The starting design is a 114-residue nanobody set against the strands of an ABM domain-containing protein from Actinomycetes.

Target sequence: MTPVSLTGRLVCATRADADLVEQLLPDHIALTRAEPGCLSFAVTRRIDEPLVWDVDELFDGEGSFRAHQARVAASEWGRRTAAIRRDYVVVGLG

Starting nanobody: QVQLVETGGGLVQPGGSLRLSCTASGFTFKDYAMTWYRQAPGKQRELVAVISAKGNYTNYTDSVRGRFTISRDNTKNMVYLQMNSLKPEDTAVYYCNVHGKKSWGQGTQVTVSS

Predicted starting complex, target first:
Amino acid sequence: MTPVSLTGRLVCATRADADLVEQLLPDHIALTRAEPGCLSFAVTRRIDEPLVWDVDELFDGEGSFRAHQARVAASEWGRRTAAIRRDYVVVGLG
Amino acid sequence: QVQLVETGGGLVQPGGSLRLSCTASGFTFKDYAMTWYRQAPGKQRELVAVISAKGNYTNYTDSVRGRFTISRDNTKNMVYLQMNSLKPEDTAVYYCNVHGKKSWGQGTQVTVSS
């Protein structure tokens, strides 16, 4: 058993980017939590840094994690938020 | 602030059973997968069991599969580890943990000895 974890931050440069994240995030969360092998998925806006979200993801293995990444890349969320900075650390690959 | 409190450890004979409990606070418990780890003296901490946020997926390290059962109660913010058919090799301090948080509890000692 080798779960894959992703932790980090989604860091918006502008309020417009933050508004876009807020608009698209509920569907992105719901779709991700429905993916096979998604054990948990939480993206929580910081109170003291309202342009920043904390990201916590856990998948049952590398296959599920990579399937998630592929779905995201093809999604409206992935396309429309692609330019927003992501400071992520991934553990459990390889 | 994340807090995790493990209870239910003790001294048991080989073949015995224990049920560990973990009370969690300071985060939205139902949104996170939970894990049990254990650490024996002089050894690295090892993953024992994982349960998904909804509780519909569980998995175990091979040495405990079929003997241990992880479960959760999202209304009480509790995760459990039912430990049956205990062996001396199960002797360790047991910790619950939530992924993505840097907090650990003090753990609960399980000692399996004749």

Every structure and outcome here is a computed prediction, with no binding measurements behind it. Residues are numbered sequentially along each chain, not by an antibody scheme.

In the binder's CDR1 loop, Asp31 forms a salt bridge with target Arg33, Tyr32 rests against target Ala42 and Asp56, and Ala33 meets target Leu39 and Ser40. In CDR2, Ser52, Ala53 and Tyr57 gather around that same leucine, while His99 in CDR3 lies against target Ser5, Glu57 and Leu58. Binder Leu47, Val50 and Asn59 contact the target's Met1.

The first mutant combines p.Ala33Gly and p.His99Asn. Binder Ala33 touches target Leu39 and makes a backbone hydrogen bond to Ser40, and His99 covers the patch around target Leu58. The result is predicted to be a far looser binder than the starting design, which remains the running best. No reliable pose emerges. Removing a methyl group and freeing the backbone may unsettle CDR1, but either swap could be responsible.

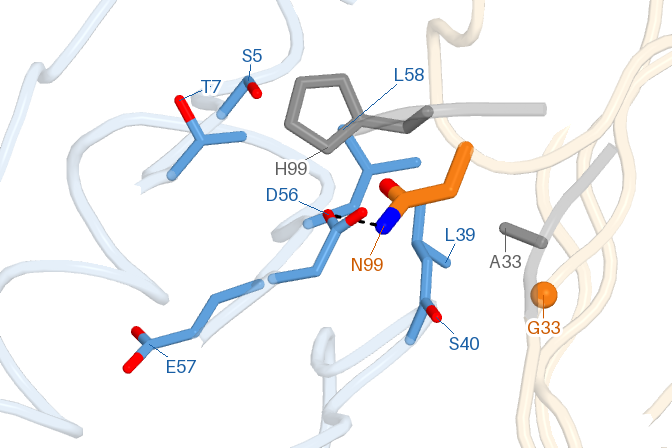
The swaps p.His99Asn and p.Ala33Gly, with old side chains gray, new ones orange, and target residues including Ser5, Leu39, Ser40 and Leu58 blue. The close-ups each come from a single predicted structure, whose polar contacts are dashed; the discussion ignores those that don't recur across predictions.

With p.Gly100Tyr, an aromatic ring replaces a CDR3 glycine that only grazes target Thr7 and Asp56. Predicted binding worsens. The nanobody's placement becomes uncertain, perhaps because the ring lacks room or the loop needs glycine's flexibility.

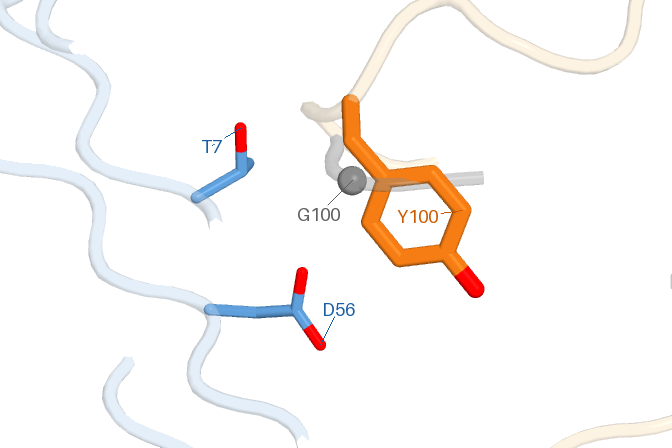
The swap p.Gly100Tyr beside target Thr7 and Asp56.

Next come p.Tyr57Leu and p.Lys101Asp. Binder Tyr57 leans on target Leu39 and Asp60, while Lys101 brushes target Asp56. In the model, the pair seems to hurt binding badly, leaving no dependable pose. Leucine may be a poor substitute for a broad ring, and the new aspartate could repel Asp56.

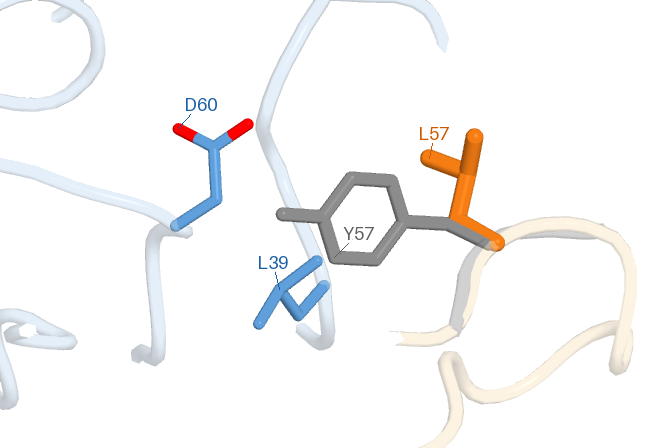
The swap p.Tyr57Leu, laid onto the earlier design's pose, with target Leu39 and Asp60.

Another mutant joins p.Ala53Trp with p.His99Gln. Binder Ala53 touches target Ser40 and shares a backbone-to-backbone hydrogen bond with Leu39, while His99 contacts target Ser5, Glu57 and Leu58. My guess from the prediction is that the pair strengthens binding, and both swaps enter the running best.

Trp53 keeps alanine's contacts and also reaches Arg33 on a target helix. Gln99 retains only target Leu58, and the binder's framework Leu47 picks up target Pro3. Tryptophan's flat ring is a good partner for arginine, which could explain the gain, though its effect cannot be separated from the glutamine's.

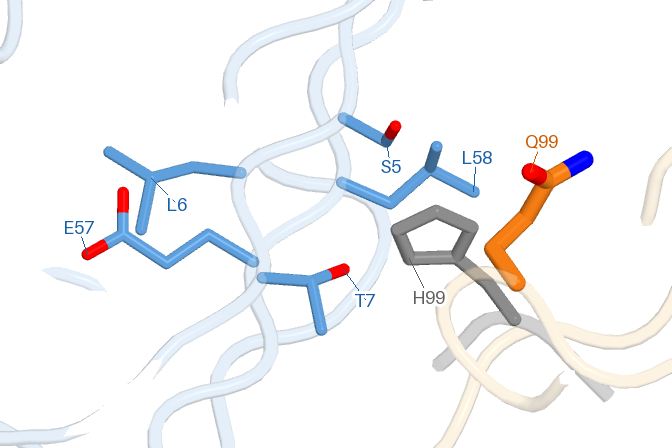
The swap p.His99Gln among target residues including Ser5, Glu57 and Leu58.

On that background, p.Gln99Gly and p.Lys102Asn alter CDR3. Binder Gln99 sits against target Leu58, and Lys102 has no lasting partner. It would seem that the swaps leave predicted affinity higher, so both are carried forward.

Gly99 only skims target Ser5 and Leu58, and Asn102 finds no steady contact, but binder Lys101 now settles against target Asp56. The benefit may be indirect, with one or both swaps letting the loop sit more comfortably.

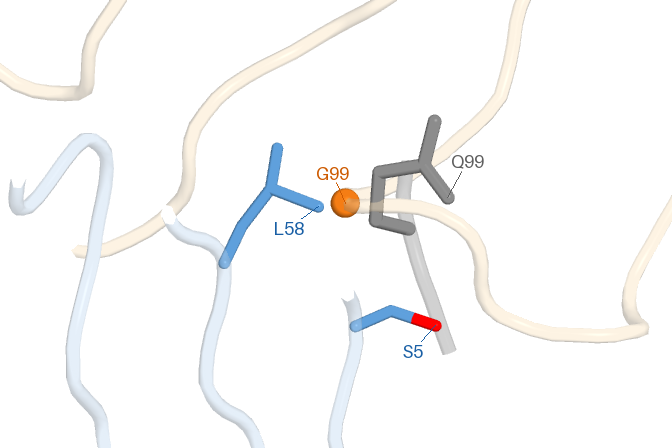
The swap p.Gln99Gly with target Ser5 and Leu58.

The swaps p.Tyr32His and p.Tyr57Gly replace two binder tyrosines. Tyr32 lies against target Ala42 and Asp56, now with a hydrogen bond to the latter, and Tyr57 spans target Leu39 and Asp60. Relative to the running best, they greatly weaken the modelled association. No clear pose remains. Lost aromatic surface is a plausible cause, since histidine is smaller and glycine has no side chain.

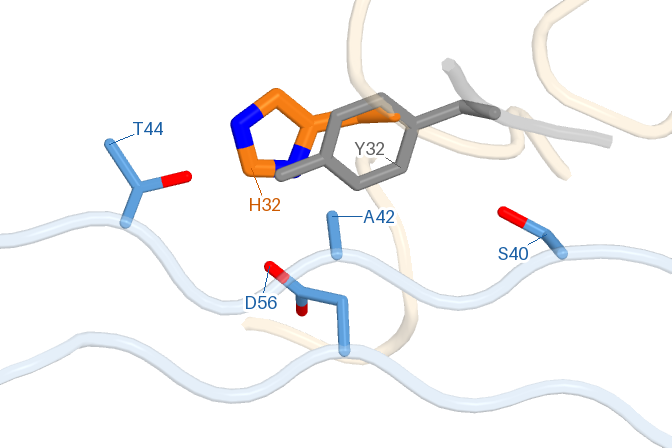
The swap p.Tyr32His facing target Ser40, Ala42, Thr44 and Asp56.

Now p.Trp53Ser and p.Gly99Asn are under evaluation. Binder Trp53 contacts target Arg33, Leu39 and Ser40, while Gly99 hardly reaches target Ser5 and Leu58. This mutant is computed to be a much looser binder than the running best.

Ser53 still touches Ser40 and keeps the backbone bond to Leu39, even adding another hydrogen bond there. Asn99 hydrogen-bonds to Ser5 and rests on Leu58. However, position 53 loses Arg33, and packing disappears between binder Leu47 and target Pro3 and between binder Lys101 and target Asp56. The new hydrogen bonds, which must compete with water, apparently cannot repay those losses.

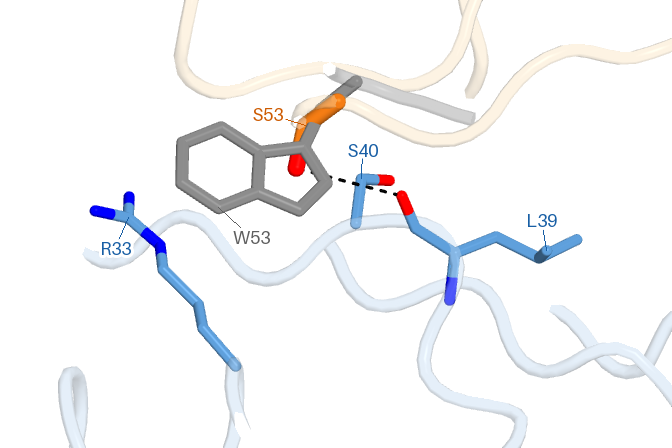
The swap p.Trp53Ser with target Arg33, Leu39 and Ser40.

The single swap p.Asp31Ile puts a hydrophobic side chain where the binder has its salt bridge to target Arg33. Predicted binding holds about level, and the running best keeps Asp31. Ile31 leans on target Ala42 instead, while binder Lys101 loses its packing against target Asp56. The salt bridge looks replaceable, perhaps because the new nonpolar contact compensates.

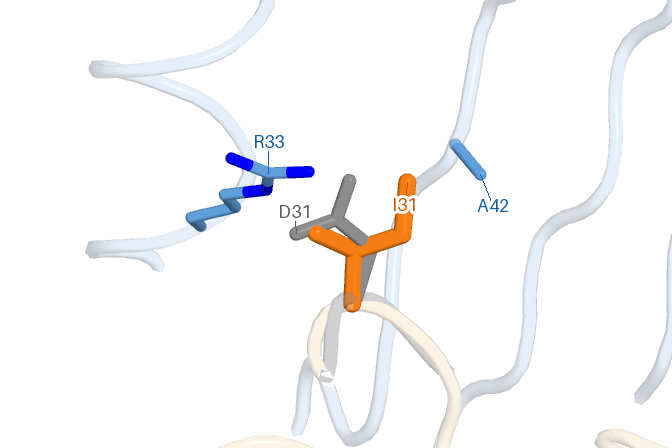
The swap p.Asp31Ile with target Arg33 and Ala42.

Both p.Ala33Gly and p.Ser52Ala trim binder residues that touch target Leu39. At a glance, the pair seems to hurt predicted binding severely.

Gly33 keeps its backbone bond to target Ser40 but lets go of Leu39, which Ala52 still touches. Binder Val50 gains Leu39, and Tyr57 gains target Gly37 and a hydrogen bond to Asp60. Meanwhile, binder Asp31 loses its salt bridge, and Tyr32 loses target Ala42 and its hydrogen bond to Asp56. This suggests a shift toward CDR2 at CDR1's expense, although neither swap is tested alone.

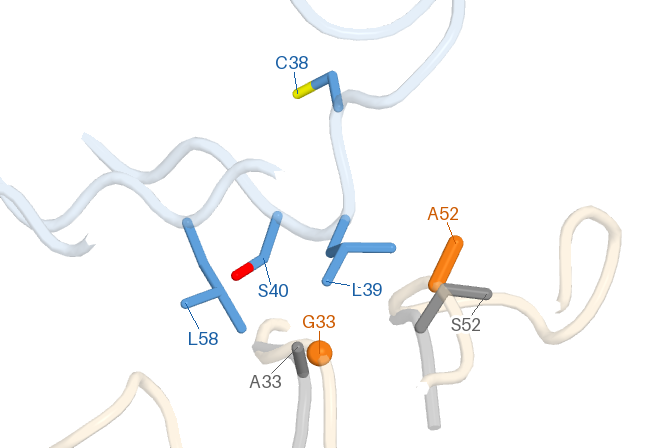
The swaps p.Ala33Gly and p.Ser52Ala with target Cys38, Leu39, Ser40 and Leu58.

In p.Tyr32Phe with p.Ser52Thr, the ring facing target Ala42 and Asp56 sheds its hydroxyl, and the serine against target Leu39 gains a methyl. My reading of the prediction is that this weakens binding sharply. The model cannot place the mutant reliably. Phenylalanine's side chain cannot hydrogen-bond to Asp56, and threonine may crowd Leu39, so either could matter.

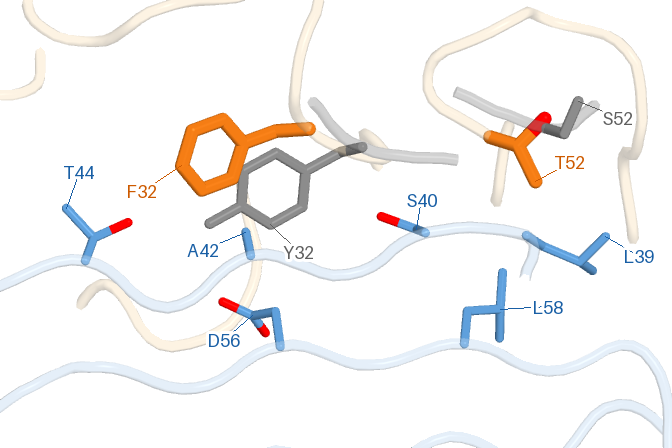
The swaps p.Tyr32Phe and p.Ser52Thr with target residues including Leu39, Ala42 and Asp56.

On its own, p.Tyr32Gln exchanges that ring over target Ala42 and Asp56 for a flexible amide. It would seem to leave computed affinity lower. Gln32 makes only glancing contact with target Ser40, Ala42 and Asp56, suggesting that polarity alone cannot replace a ring lying across the strands.

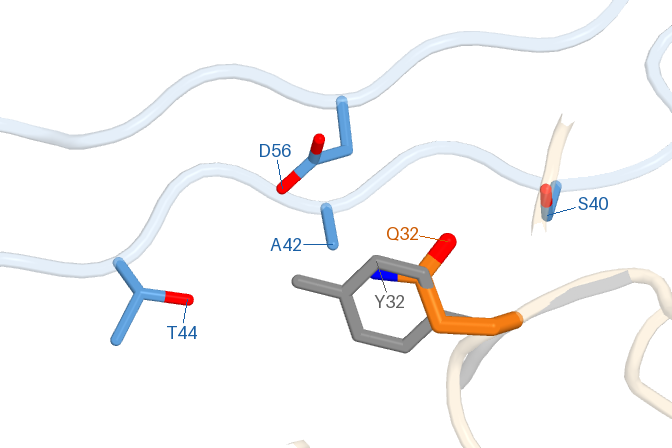
The swap p.Tyr32Gln with target Ser40, Ala42, Thr44 and Asp56.

The swap p.Lys101Gly removes a CDR3 side chain that rests against target Asp56 and forms a salt bridge with it. Relative to the running best, it strengthens the predicted association and is carried forward.

Gly101 scarcely meets target Thr7 and Asp56, but the backbone of binder Gly100 now hydrogen-bonds to Asp56, while Tyr32 gives up its own bond there. Glycine probably lets the loop turn its backbone toward the aspartate, which may be cheaper than immobilizing a long lysine.

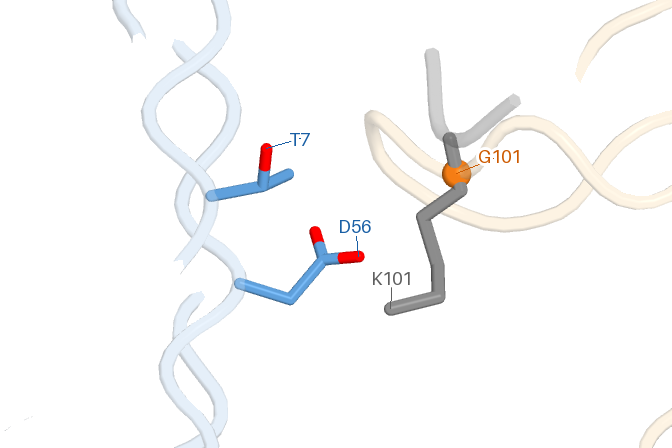
The swap p.Lys101Gly beside target Thr7 and Asp56.

Next up are p.Ser52Gly and p.Gly101Ser. Binder Ser52 touches target Leu39, and Gly101 grazes target Thr7 and Asp56. The mutant is expected to bind far more loosely than the running best. With no trustworthy pose, I can only suggest lost support for Leu39, reduced freedom in CDR3, or both.

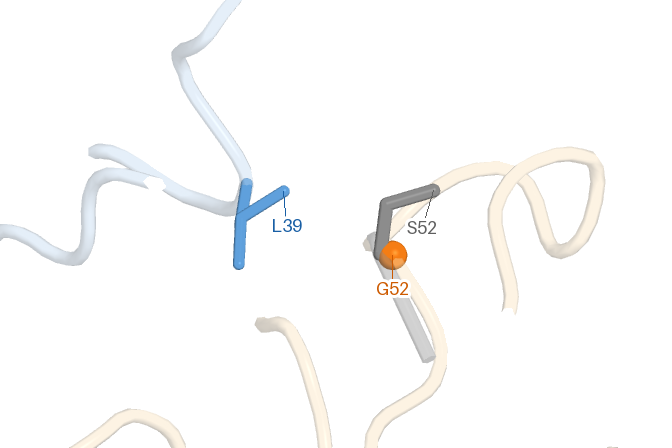
The swap p.Ser52Gly beside target Leu39.

The pair p.Trp53Gln and p.Gly101Ala changes the ring against target Arg33 and Ser40, along with the glycine near target Thr7 and Asp56. Modelled binding worsens greatly, and the pose is unresolved. Glutamine offers less surface than tryptophan, and alanine might restrict the loop's approach to Asp56.

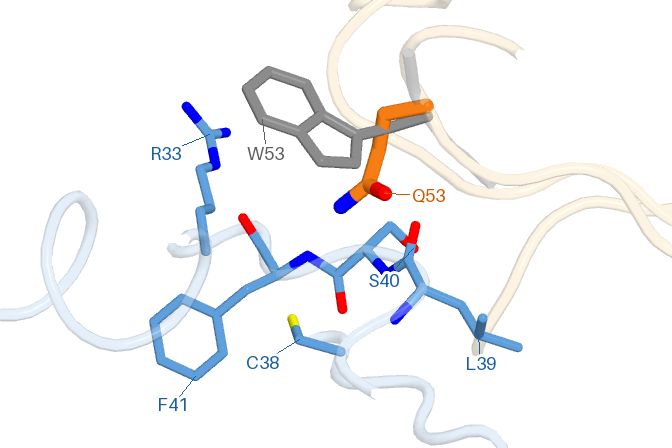
The swap p.Trp53Gln, laid onto the earlier design's pose, with target residues including Arg33, Leu39 and Ser40.

With p.Asp31Gly and p.Tyr57Arg, the changes fall on the binder's salt bridge to target Arg33 and its ring over target Leu39 and Asp60. A quick look says they hurt predicted binding considerably. No convincing arrangement appears. Since isoleucine can replace Asp31, losing the tyrosine is a tempting explanation, but glycine could also disturb CDR1.

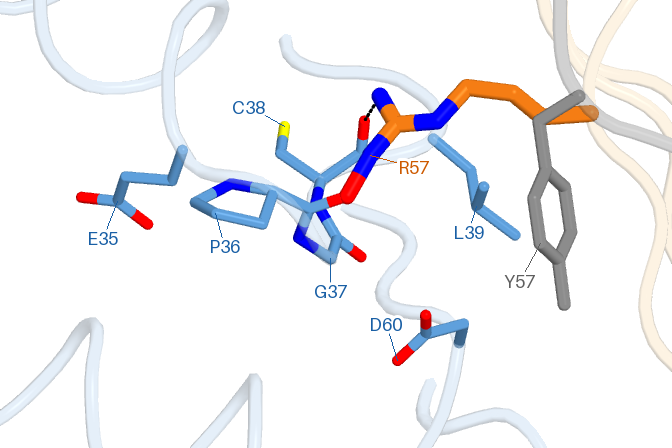
The swap p.Tyr57Arg with target residues including Gly37, Leu39 and Asp60.

Both p.Asp31Arg and p.Trp53Ser replace binder residues that engage target Arg33, one through charge and the other through packing. Going by the model, my guess is that they weaken binding a great deal. The placement is uncertain, but the new arginine could repel Arg33 just as serine withdraws the ring beside it.

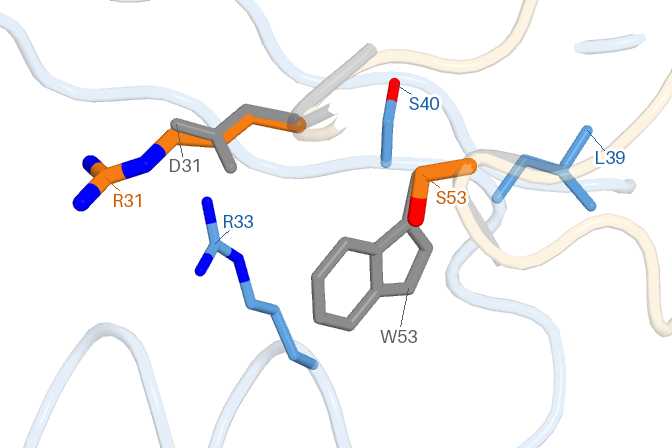
The swaps p.Trp53Ser and p.Asp31Arg, laid onto the earlier design's pose, with target Arg33, Leu39 and Ser40.

Another mutant pairs p.Tyr32Phe with p.Ser52Arg. Binder Tyr32 lies against target Ala42 and Asp56, and Ser52 against target Leu39. Predicted affinity appears far lower, with no settled pose. Tyr32 has no hydrogen bond to Asp56 left to lose, so I suspect crowding by arginine, though phenylalanine may contribute.

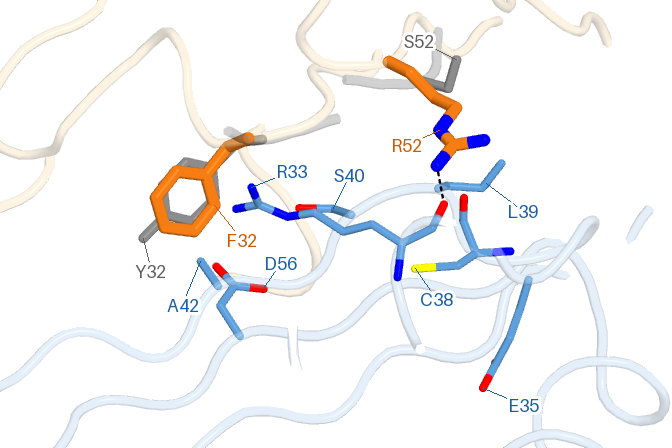
The swaps p.Tyr32Phe and p.Ser52Arg with target residues including Arg33, Leu39, Ala42 and Asp56.

The best design overall carries p.Ala53Trp, p.His99Gly, p.Lys101Gly and p.Lys102Asn. It is predicted to bind far better than the start, and its interface is modelled with confidence.

Final nanobody: QVQLVETGGGLVQPGGSLRLSCTASGFTFKDYAMTWYRQAPGKQRELVAVISWKGNYTNYTDSVRGRFTISRDNTKNMVYLQMNSLKPEDTAVYYCNVGGGNSWGQGTQVTVSS

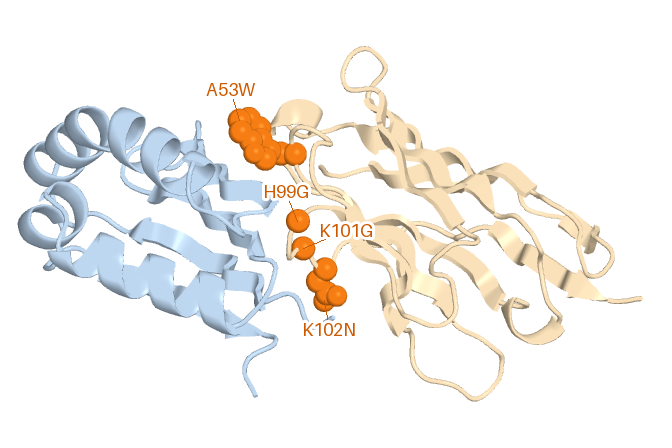
The whole final complex, with the target pale blue, the binder pale orange, and side chains that differ from the start as orange spheres.

For this target, the predictions favor aromatic surfaces supported by small neighbors. Binder Trp53 lies against target Arg33 and Ser40 while its backbone bonds to Leu39, Tyr57 covers target Leu39 and Asp60, and Tyr32 covers target Ala42 and Asp56. Compact Ala33 and Ser52 complete the binder's hold on Leu39, while Leu47, Val50 and Asn59, never varied here, meet the target's N-terminus. In CDR3, the favored pattern is glycine at 99 through 101, with Gly100's backbone bonding to target Asp56. Binder position 31 accepts either aspartate or isoleucine.

The predictions argue against a bulky ring at binder position 100 or a flexible amide at 32. With less certainty, because those swaps come in pairs, they also discourage giving up the rings at 53 and 57, resizing 33 or 52, and placing like charges opposite target Arg33 or Asp56.